Reading a minibinder interface on ribonuclease VapC

The starting design is a 63-residue minibinder with three helices, set against ribonuclease VapC.

Target sequence: MIVDVNILLYAVDESSPHHDVAHAWLEDAMNGDVRVGFPWHSLVGFVRIATHPKIFTAPMTGREAWQFVDEWLDHDMAWVPLPTDRHRRVLGRLIDDHYATGNLVPDAHLAALAIEHGVAICSFDTDFARFPEVEWINPLQR

Starting binder: QFYIAISIAEFELMEKIVDLQDEIYGISFKEAHKLAEKLFKMSKAELEAEVERLEKELAEKRQ

Predicted structure:
Amino acid sequence: MIVDVNILLYAVDESSPHHDVAHAWLEDAMNGDVRVGFPWHSLVGFVRIATHPKIFTAPMTGREAWQFVDEWLDHDMAWVPLPTDRHRRVLGRLIDDHYATGNLVPDAHLAALAIEHGVAICSFDTDFARFPEVEWINPLQR
Amino acid sequence: QFYIAISIAEFELMEKIVDLQDEIYGISFKEAHKLAEKLFKMSKAELEAEVERLEKELAEKRQ
Repeated sequence: MIVDVNILLYAVDESSPHHDVAHAWLEDAMNGDVRVGFPWHSLVGFVRIATHPKIFTAPMTGREAWQFVDEWLDHDMAWVPLPTDRHRRVLGRLIDDHYATGNLVPDAHLAALAIEHGVAICSFDTDFARFPEVEWINPLQR
Repeated sequence: QFYIAISIAEFELMEKIVDLQDEIYGISFKEAHKLAEKLFKMSKAELEAEVERLEKELAEKRQ
């Protein structure tokens, strides 16, 4: 499986109403027997959002945010899904078939990574219902 | 009901609203943080509508 940025943000943000669900879900996945994929898109998005000085009164420093990235990627179950030679074709098809424009394009990118690697995507974002080609797991749903 | 902007796209909409408010009215970091607290409660559609409203306001101010 691979994780979206919201899994990471909720898992670290104790003030989030989704924290308990996301933290437990990620902990269970990392202690399971299935590899947990951390796309660079999701990791970079996590660092960008967690450190934003105009949005949060107490943002993380870059060092603090990167320590989470290091801890996740040091875990035995962690891997980083990279685009394959097929990414251009797979992503292009998703954009065309689902009319993915604007803010849906990053979701299409993550969906393409999931298809290329034959894995599910884990996200709280209901926009992933739009990509039936990929298995979408929402931690709020059983 | 508690909406937190968790997609990068939603966060970018919030960031744009804060930047537009600053450009139009010149807001402090304290005012930006109060605005962000409100924005975290808004849906994606509401954030998109607010960006459009502020872009129109800015365009009118520049003319």

On the binder's first helix, F11 lies against target I49, H52 and I55, while E12 and E15 form salt bridges with target R48. On the second, H33, A36 and F40 cover the target loop from P53 to T57. Every structure and every verdict on binding here is computed, not measured. Each variant is made from the best design so far, the incumbent, and compared with it.

1. What do I4L and A5G do in the binder's opening loop? I4 grazes target Y10, S16 and P17, and A5 has no steady partner. Prediction: the modelled interface improves, and both are kept. L4 rests on target F56 and makes a backbone hydrogen bond to D13, while binder F2 gains target A50 and M60. E12 loses its salt bridge. Glycine's flexibility may let the loop settle, but neither substitution is tested alone.

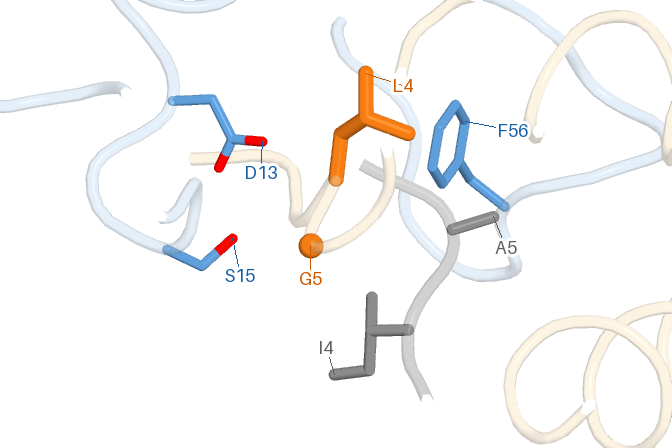
I4L and A5G near target D13, S15 and F56, with old side chains gray, new ones orange and target residues blue. The close-ups each come from a single predicted structure, whose polar contacts are dashed; the text counts only contacts that most of the models share.

2. How do I8L and V18E fare? In the first helix, I8 now touches target N6, L9 and Y10, and V18 touches K54. Prediction: the variant is far less likely to bind, by the model, and has no reliable placement. Leucine's different branching could fit poorly, or glutamate could spoil a nonpolar contact.

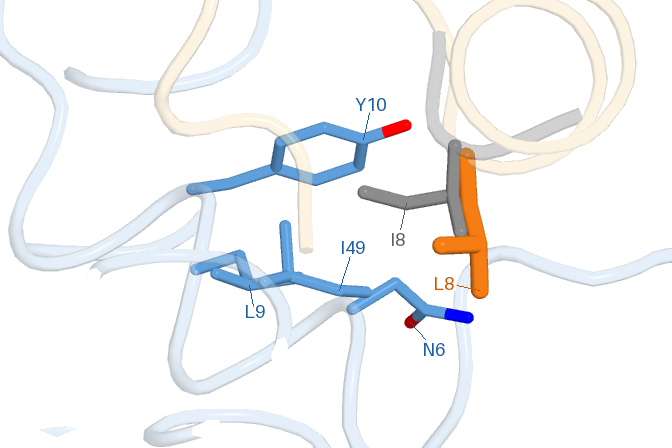
I8L overlaid on the earlier pose, beside target N6, L9, Y10 and I49.

3. What follows from L4A with D19H? L4 engages target D13 and F56, while D19 only brushes K54. Prediction: the pair is expected to hurt. Neither new residue holds a steady contact, although E12 regains target R48. Leucine's bulk plausibly helps seat the loop.

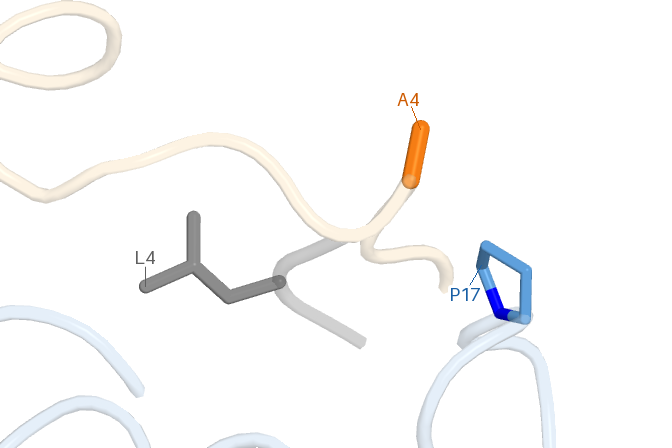
L4A near target P17.

4. Does Q1A matter? The binder's first residue has no steady contact. Prediction: the substitution is harmless, by the model, but brings no gain and is not kept. A1 merely skims target S15, F56 and A58, so this end probably contributes little.

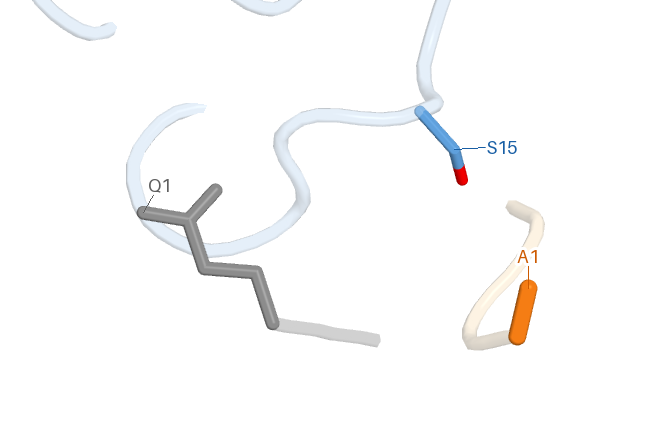
Q1A near target S15.

5. What about I8W with A36Y? I8 sits against target N6, L9 and Y10, and A36 against I55. Prediction: the modelled interface deteriorates sharply, with no trustworthy pose. Both substitutions put large rings at existing contacts, so crowding at either is plausible.

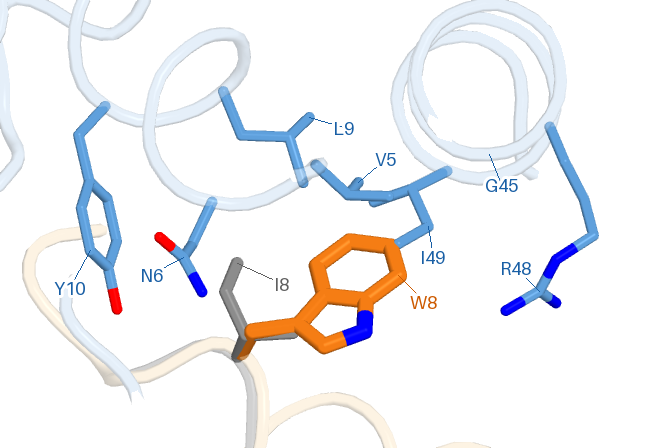
I8W overlaid on the earlier pose, among target N6, L9, Y10 and I49.

6. What does H33Q change? From the second helix, H33 hydrogen-bonds to the backbone of target P53 and lies against K54 and T57. Prediction: this single substitution is expected to hurt badly, and the binder cannot be placed with confidence. Glutamine can also donate hydrogen bonds, so the shape and rigidity of the histidine ring probably matter.

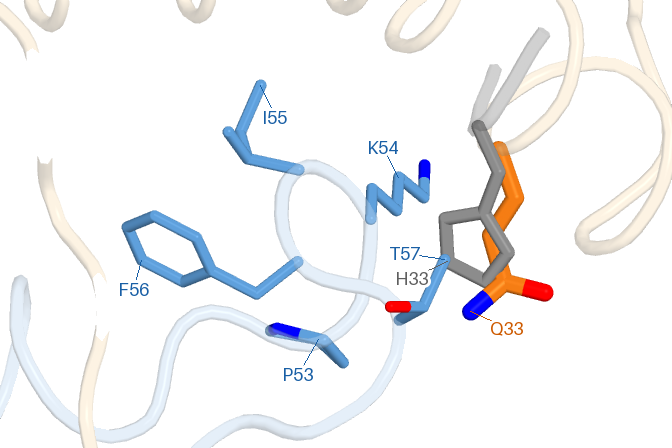
H33Q beside the target loop from P53 to T57.

7. How does F40W compare? F40, further along that helix, covers target I55 and F56. Prediction: tryptophan is predicted to destabilize the complex. It touches the same two residues, so the contacts alone do not explain the loss.

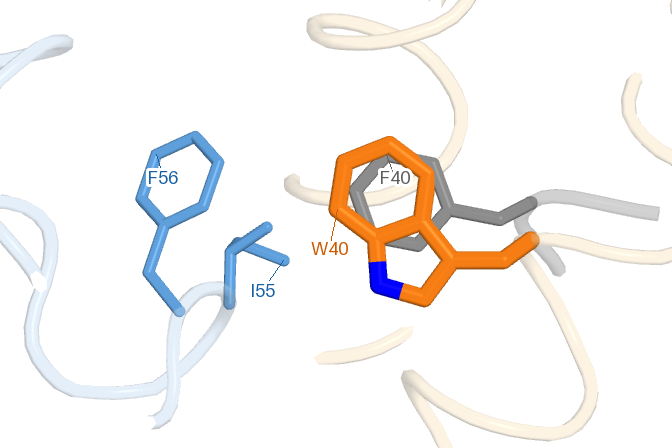
F40W against target I55 and F56.

8. What happens with E15D and F29N? E15 forms a salt bridge with target R48 and a hydrogen bond with H52, and F29 leans on K54. Prediction: binding is less likely, by the model, and no dependable pose emerges. Aspartate keeps the charge but shortens the reach, while asparagine gives up nonpolar surface. Either could be responsible.

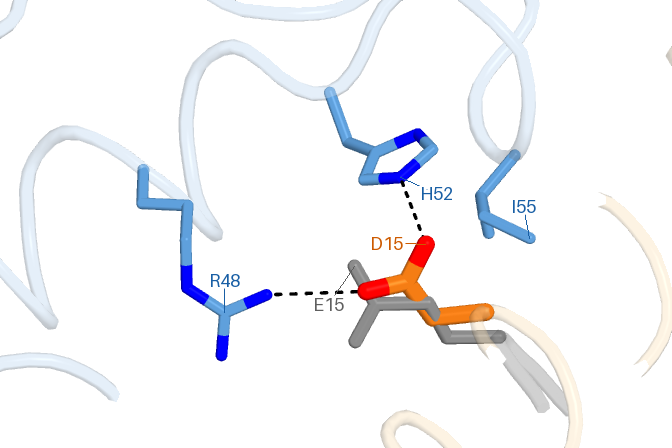
E15D near target R48, H52 and I55.

9. And F29I? The ring being replaced again rests on target K54. Prediction: the substitution is expected to help, and joins the incumbent. I29 keeps that contact, though binder A32 loses it. Binder G5 gains a backbone hydrogen bond to target D13, F2 reaches L9, and E12 recovers R48. The smaller side chain may let the whole binder settle differently.

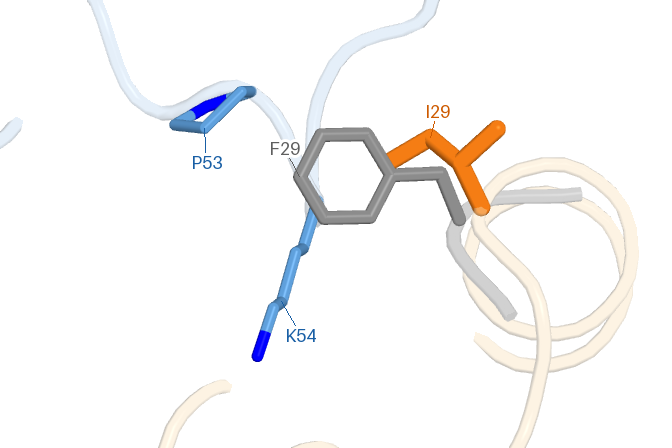
F29I beside target P53 and K54.

10. What do I8V and A45K bring? I8 contacts target N6, L9, Y10 and I49, while A45, in the third helix, has no steady partner. Prediction: the pair is predicted to stabilize the complex, and both carry forward. V8 retains N6 and Y10, including a backbone hydrogen bond to the latter, and K45 stays clear of the target. Valine may suit a tight site, though an indirect effect of lysine is possible.

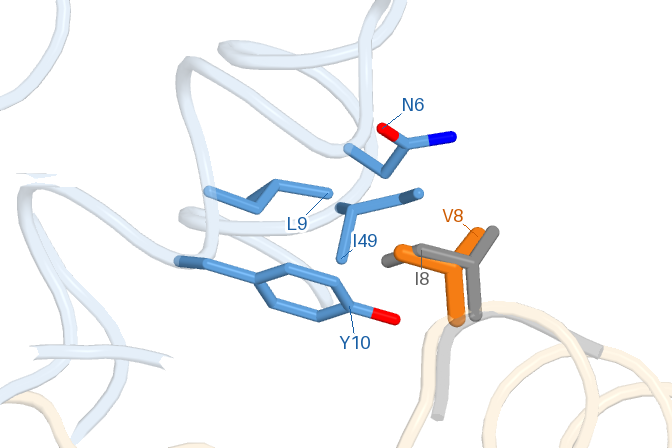
I8V among target N6, L9, Y10 and I49.

11. Where do F2P and I29K leave things? F2 touches target D13, A50, F56 and M60, and I29 touches K54. Prediction: the variant is about as likely to bind, by the model, so the incumbent stays. P2 keeps only F56, and K29 moves to P53. The opening loop rearranges, with G5 losing its hydrogen bonds and L4 gaining target I49, so gains may offset losses.

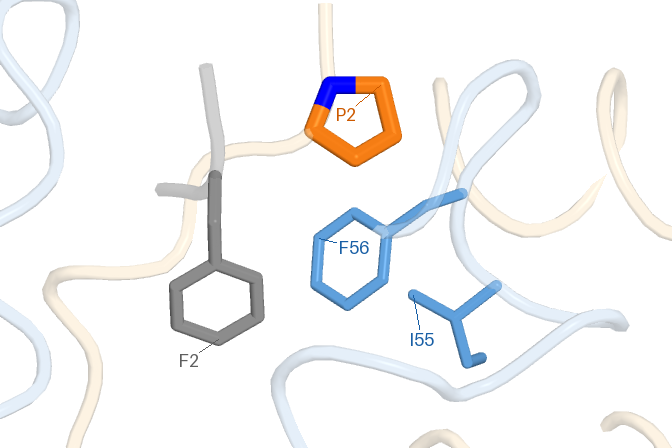
F2P near target I55 and F56.

12. What of V8I with F11L? V8 meets target N6 and Y10, and F11 nestles among I49, H52, I55 and F56. Prediction: the modelled interface deteriorates severely, leaving no credible pose. Earlier incumbents accommodate isoleucine at position 8, so suspicion falls mainly on losing the aromatic ring.

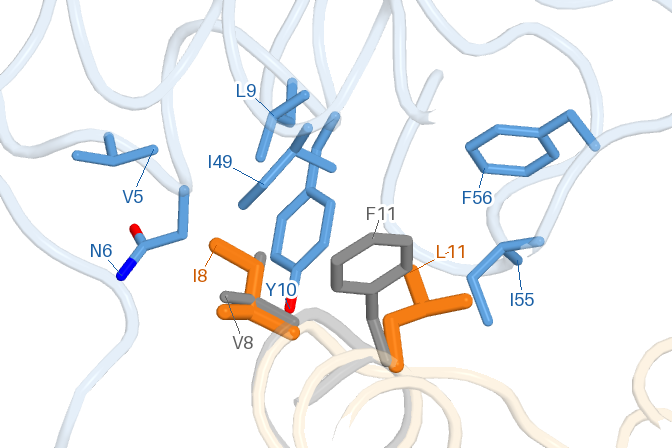
V8I and F11L overlaid on the earlier pose, near target Y10, I49, I55 and F56.

13. What does D22W do? D22, in the first helix, forms a salt bridge with target K54. Prediction: the substitution is expected to be harmful. W22 makes only glancing contact with the lysine, apparently a poor exchange for a complementary charge.

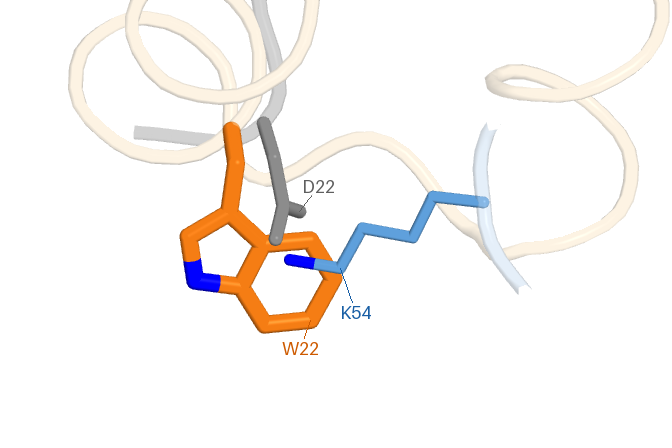
D22W beside target K54.

14. How do F11W and H33P fare together? F11 contacts target I49, H52, I55 and F56, and H33 hydrogen-bonds to the backbone of P53 and F56. Prediction: binding becomes much less likely, by the model, with no reliable placement. Proline removes those side-chain hydrogen bonds and can disrupt a helix. That could suffice, so tryptophan's part is uncertain.

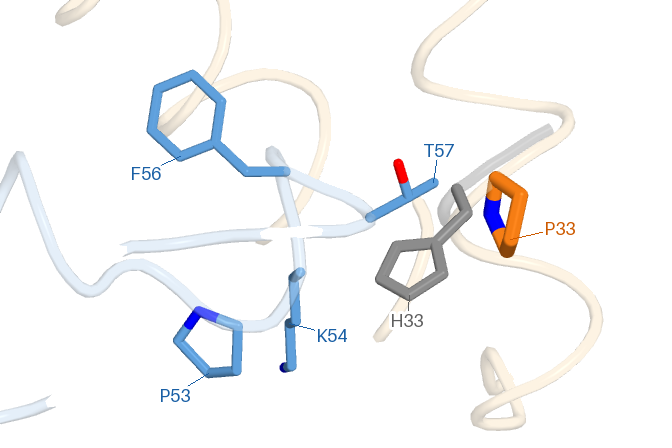
H33P overlaid on the earlier pose, beside target P53, K54, F56 and T57.

15. What results from F2V with E12Y? F2 spans target D13, A50, F56 and M60, while E12 now only grazes R48. Prediction: the pair is expected to hurt. V2 loses D13 but keeps the rest, and Y12 lies against target I49. Valine may fill its patch less well, though proline was tolerated there alongside another substitution.

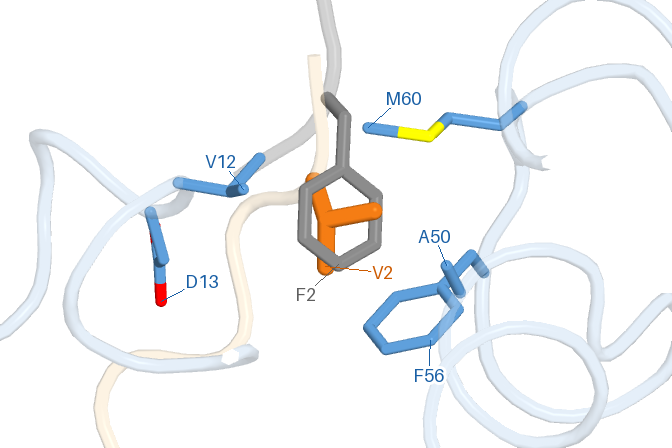
F2V near target D13, A50, F56 and M60.

16. Does I6Y make a difference? I6, in the opening loop, has only faint contact with target Y10. Prediction: tyrosine is predicted to destabilize the complex greatly. Y6 gains a backbone hydrogen bond to Y10, but binder F2 loses target M60, and L4 loses D13 and F56. The new bond seems to come at the cost of displacing the loop.

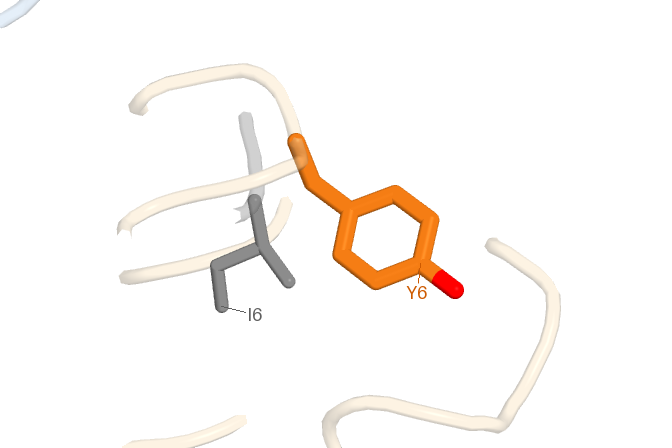
I6Y, with no target residue close enough to draw.

17. What about V8W with F11M? V8 adjoins target N6 and Y10, and F11 occupies the patch around I49 and I55. Prediction: the pair is expected to be very harmful, and no convincing pose is found. Tryptophan may crowd its site, and flexible methionine may stand in poorly for a flat ring.

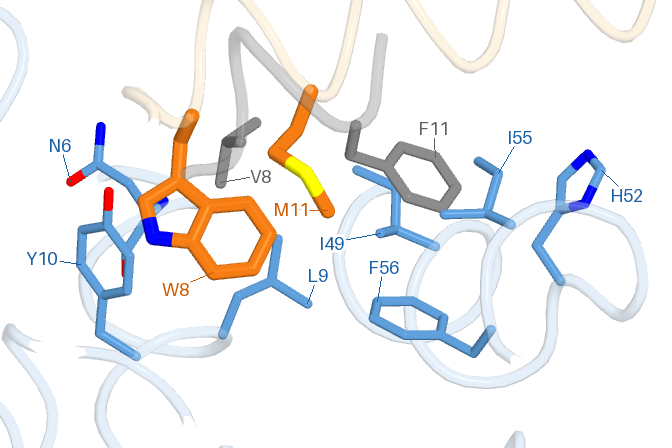
V8W and F11M near target N6, Y10, I49 and I55.

18. What do Y3K and E12Y do together? Y3 rests on target S15, and E12 has only slight contact with R48. Prediction: the modelled interface improves, and both are kept. K3 still touches S15, and Y12 adds nonpolar contact with target I49. Since E12Y also appears in the losing variant 15, its partner substitution evidently matters, and tyrosine cannot take the credit alone.

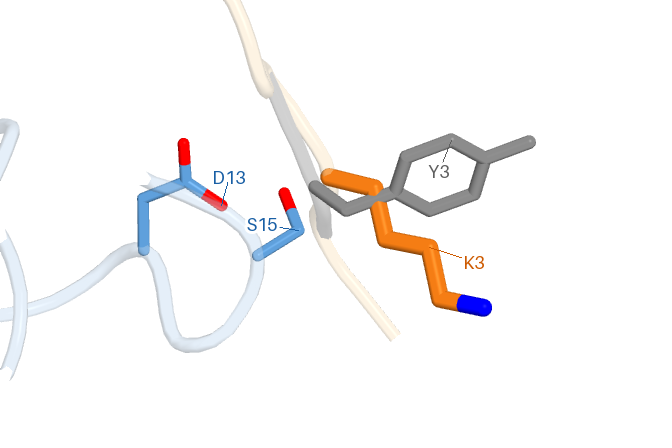
Y3K near target D13 and S15.

That variant is the best overall and, by the model, far more likely to bind than the start. It carries Y3K, I4L, A5G, I8V, E12Y, F29I and A45K.

Final binder: QFKLGISVAEFYLMEKIVDLQDEIYGISIKEAHKLAEKLFKMSKKELEAEVERLEKELAEKRQ

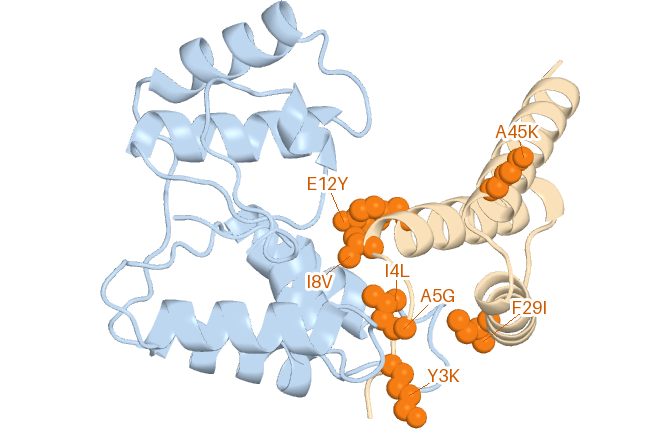
The final complex, with the target pale blue, the binder pale orange and side chains changed from the start as orange spheres.

What does this target want from a binder? The predictions favor nonpolar cover for target I49, I55 and F56, supplied by binder F11 and F40 with L4, Y12 and A36. They favor histidine at position 33 for the backbone of the target loop, and acidic residues at 15 and 22 for target R48 and K54. Isoleucine outperforms phenylalanine at 29, and a compact branched residue suits 8. In the opening loop, L4 and G5 offer backbone hydrogen bonds to the target, while F2 covers A50 and M60.

The predictions argue against tyrosine at 6, tryptophan at 22 or 40, and replacing H33. Large rings at 8 or 36 and replacements for F11 also look risky, although that evidence comes only from paired substitutions.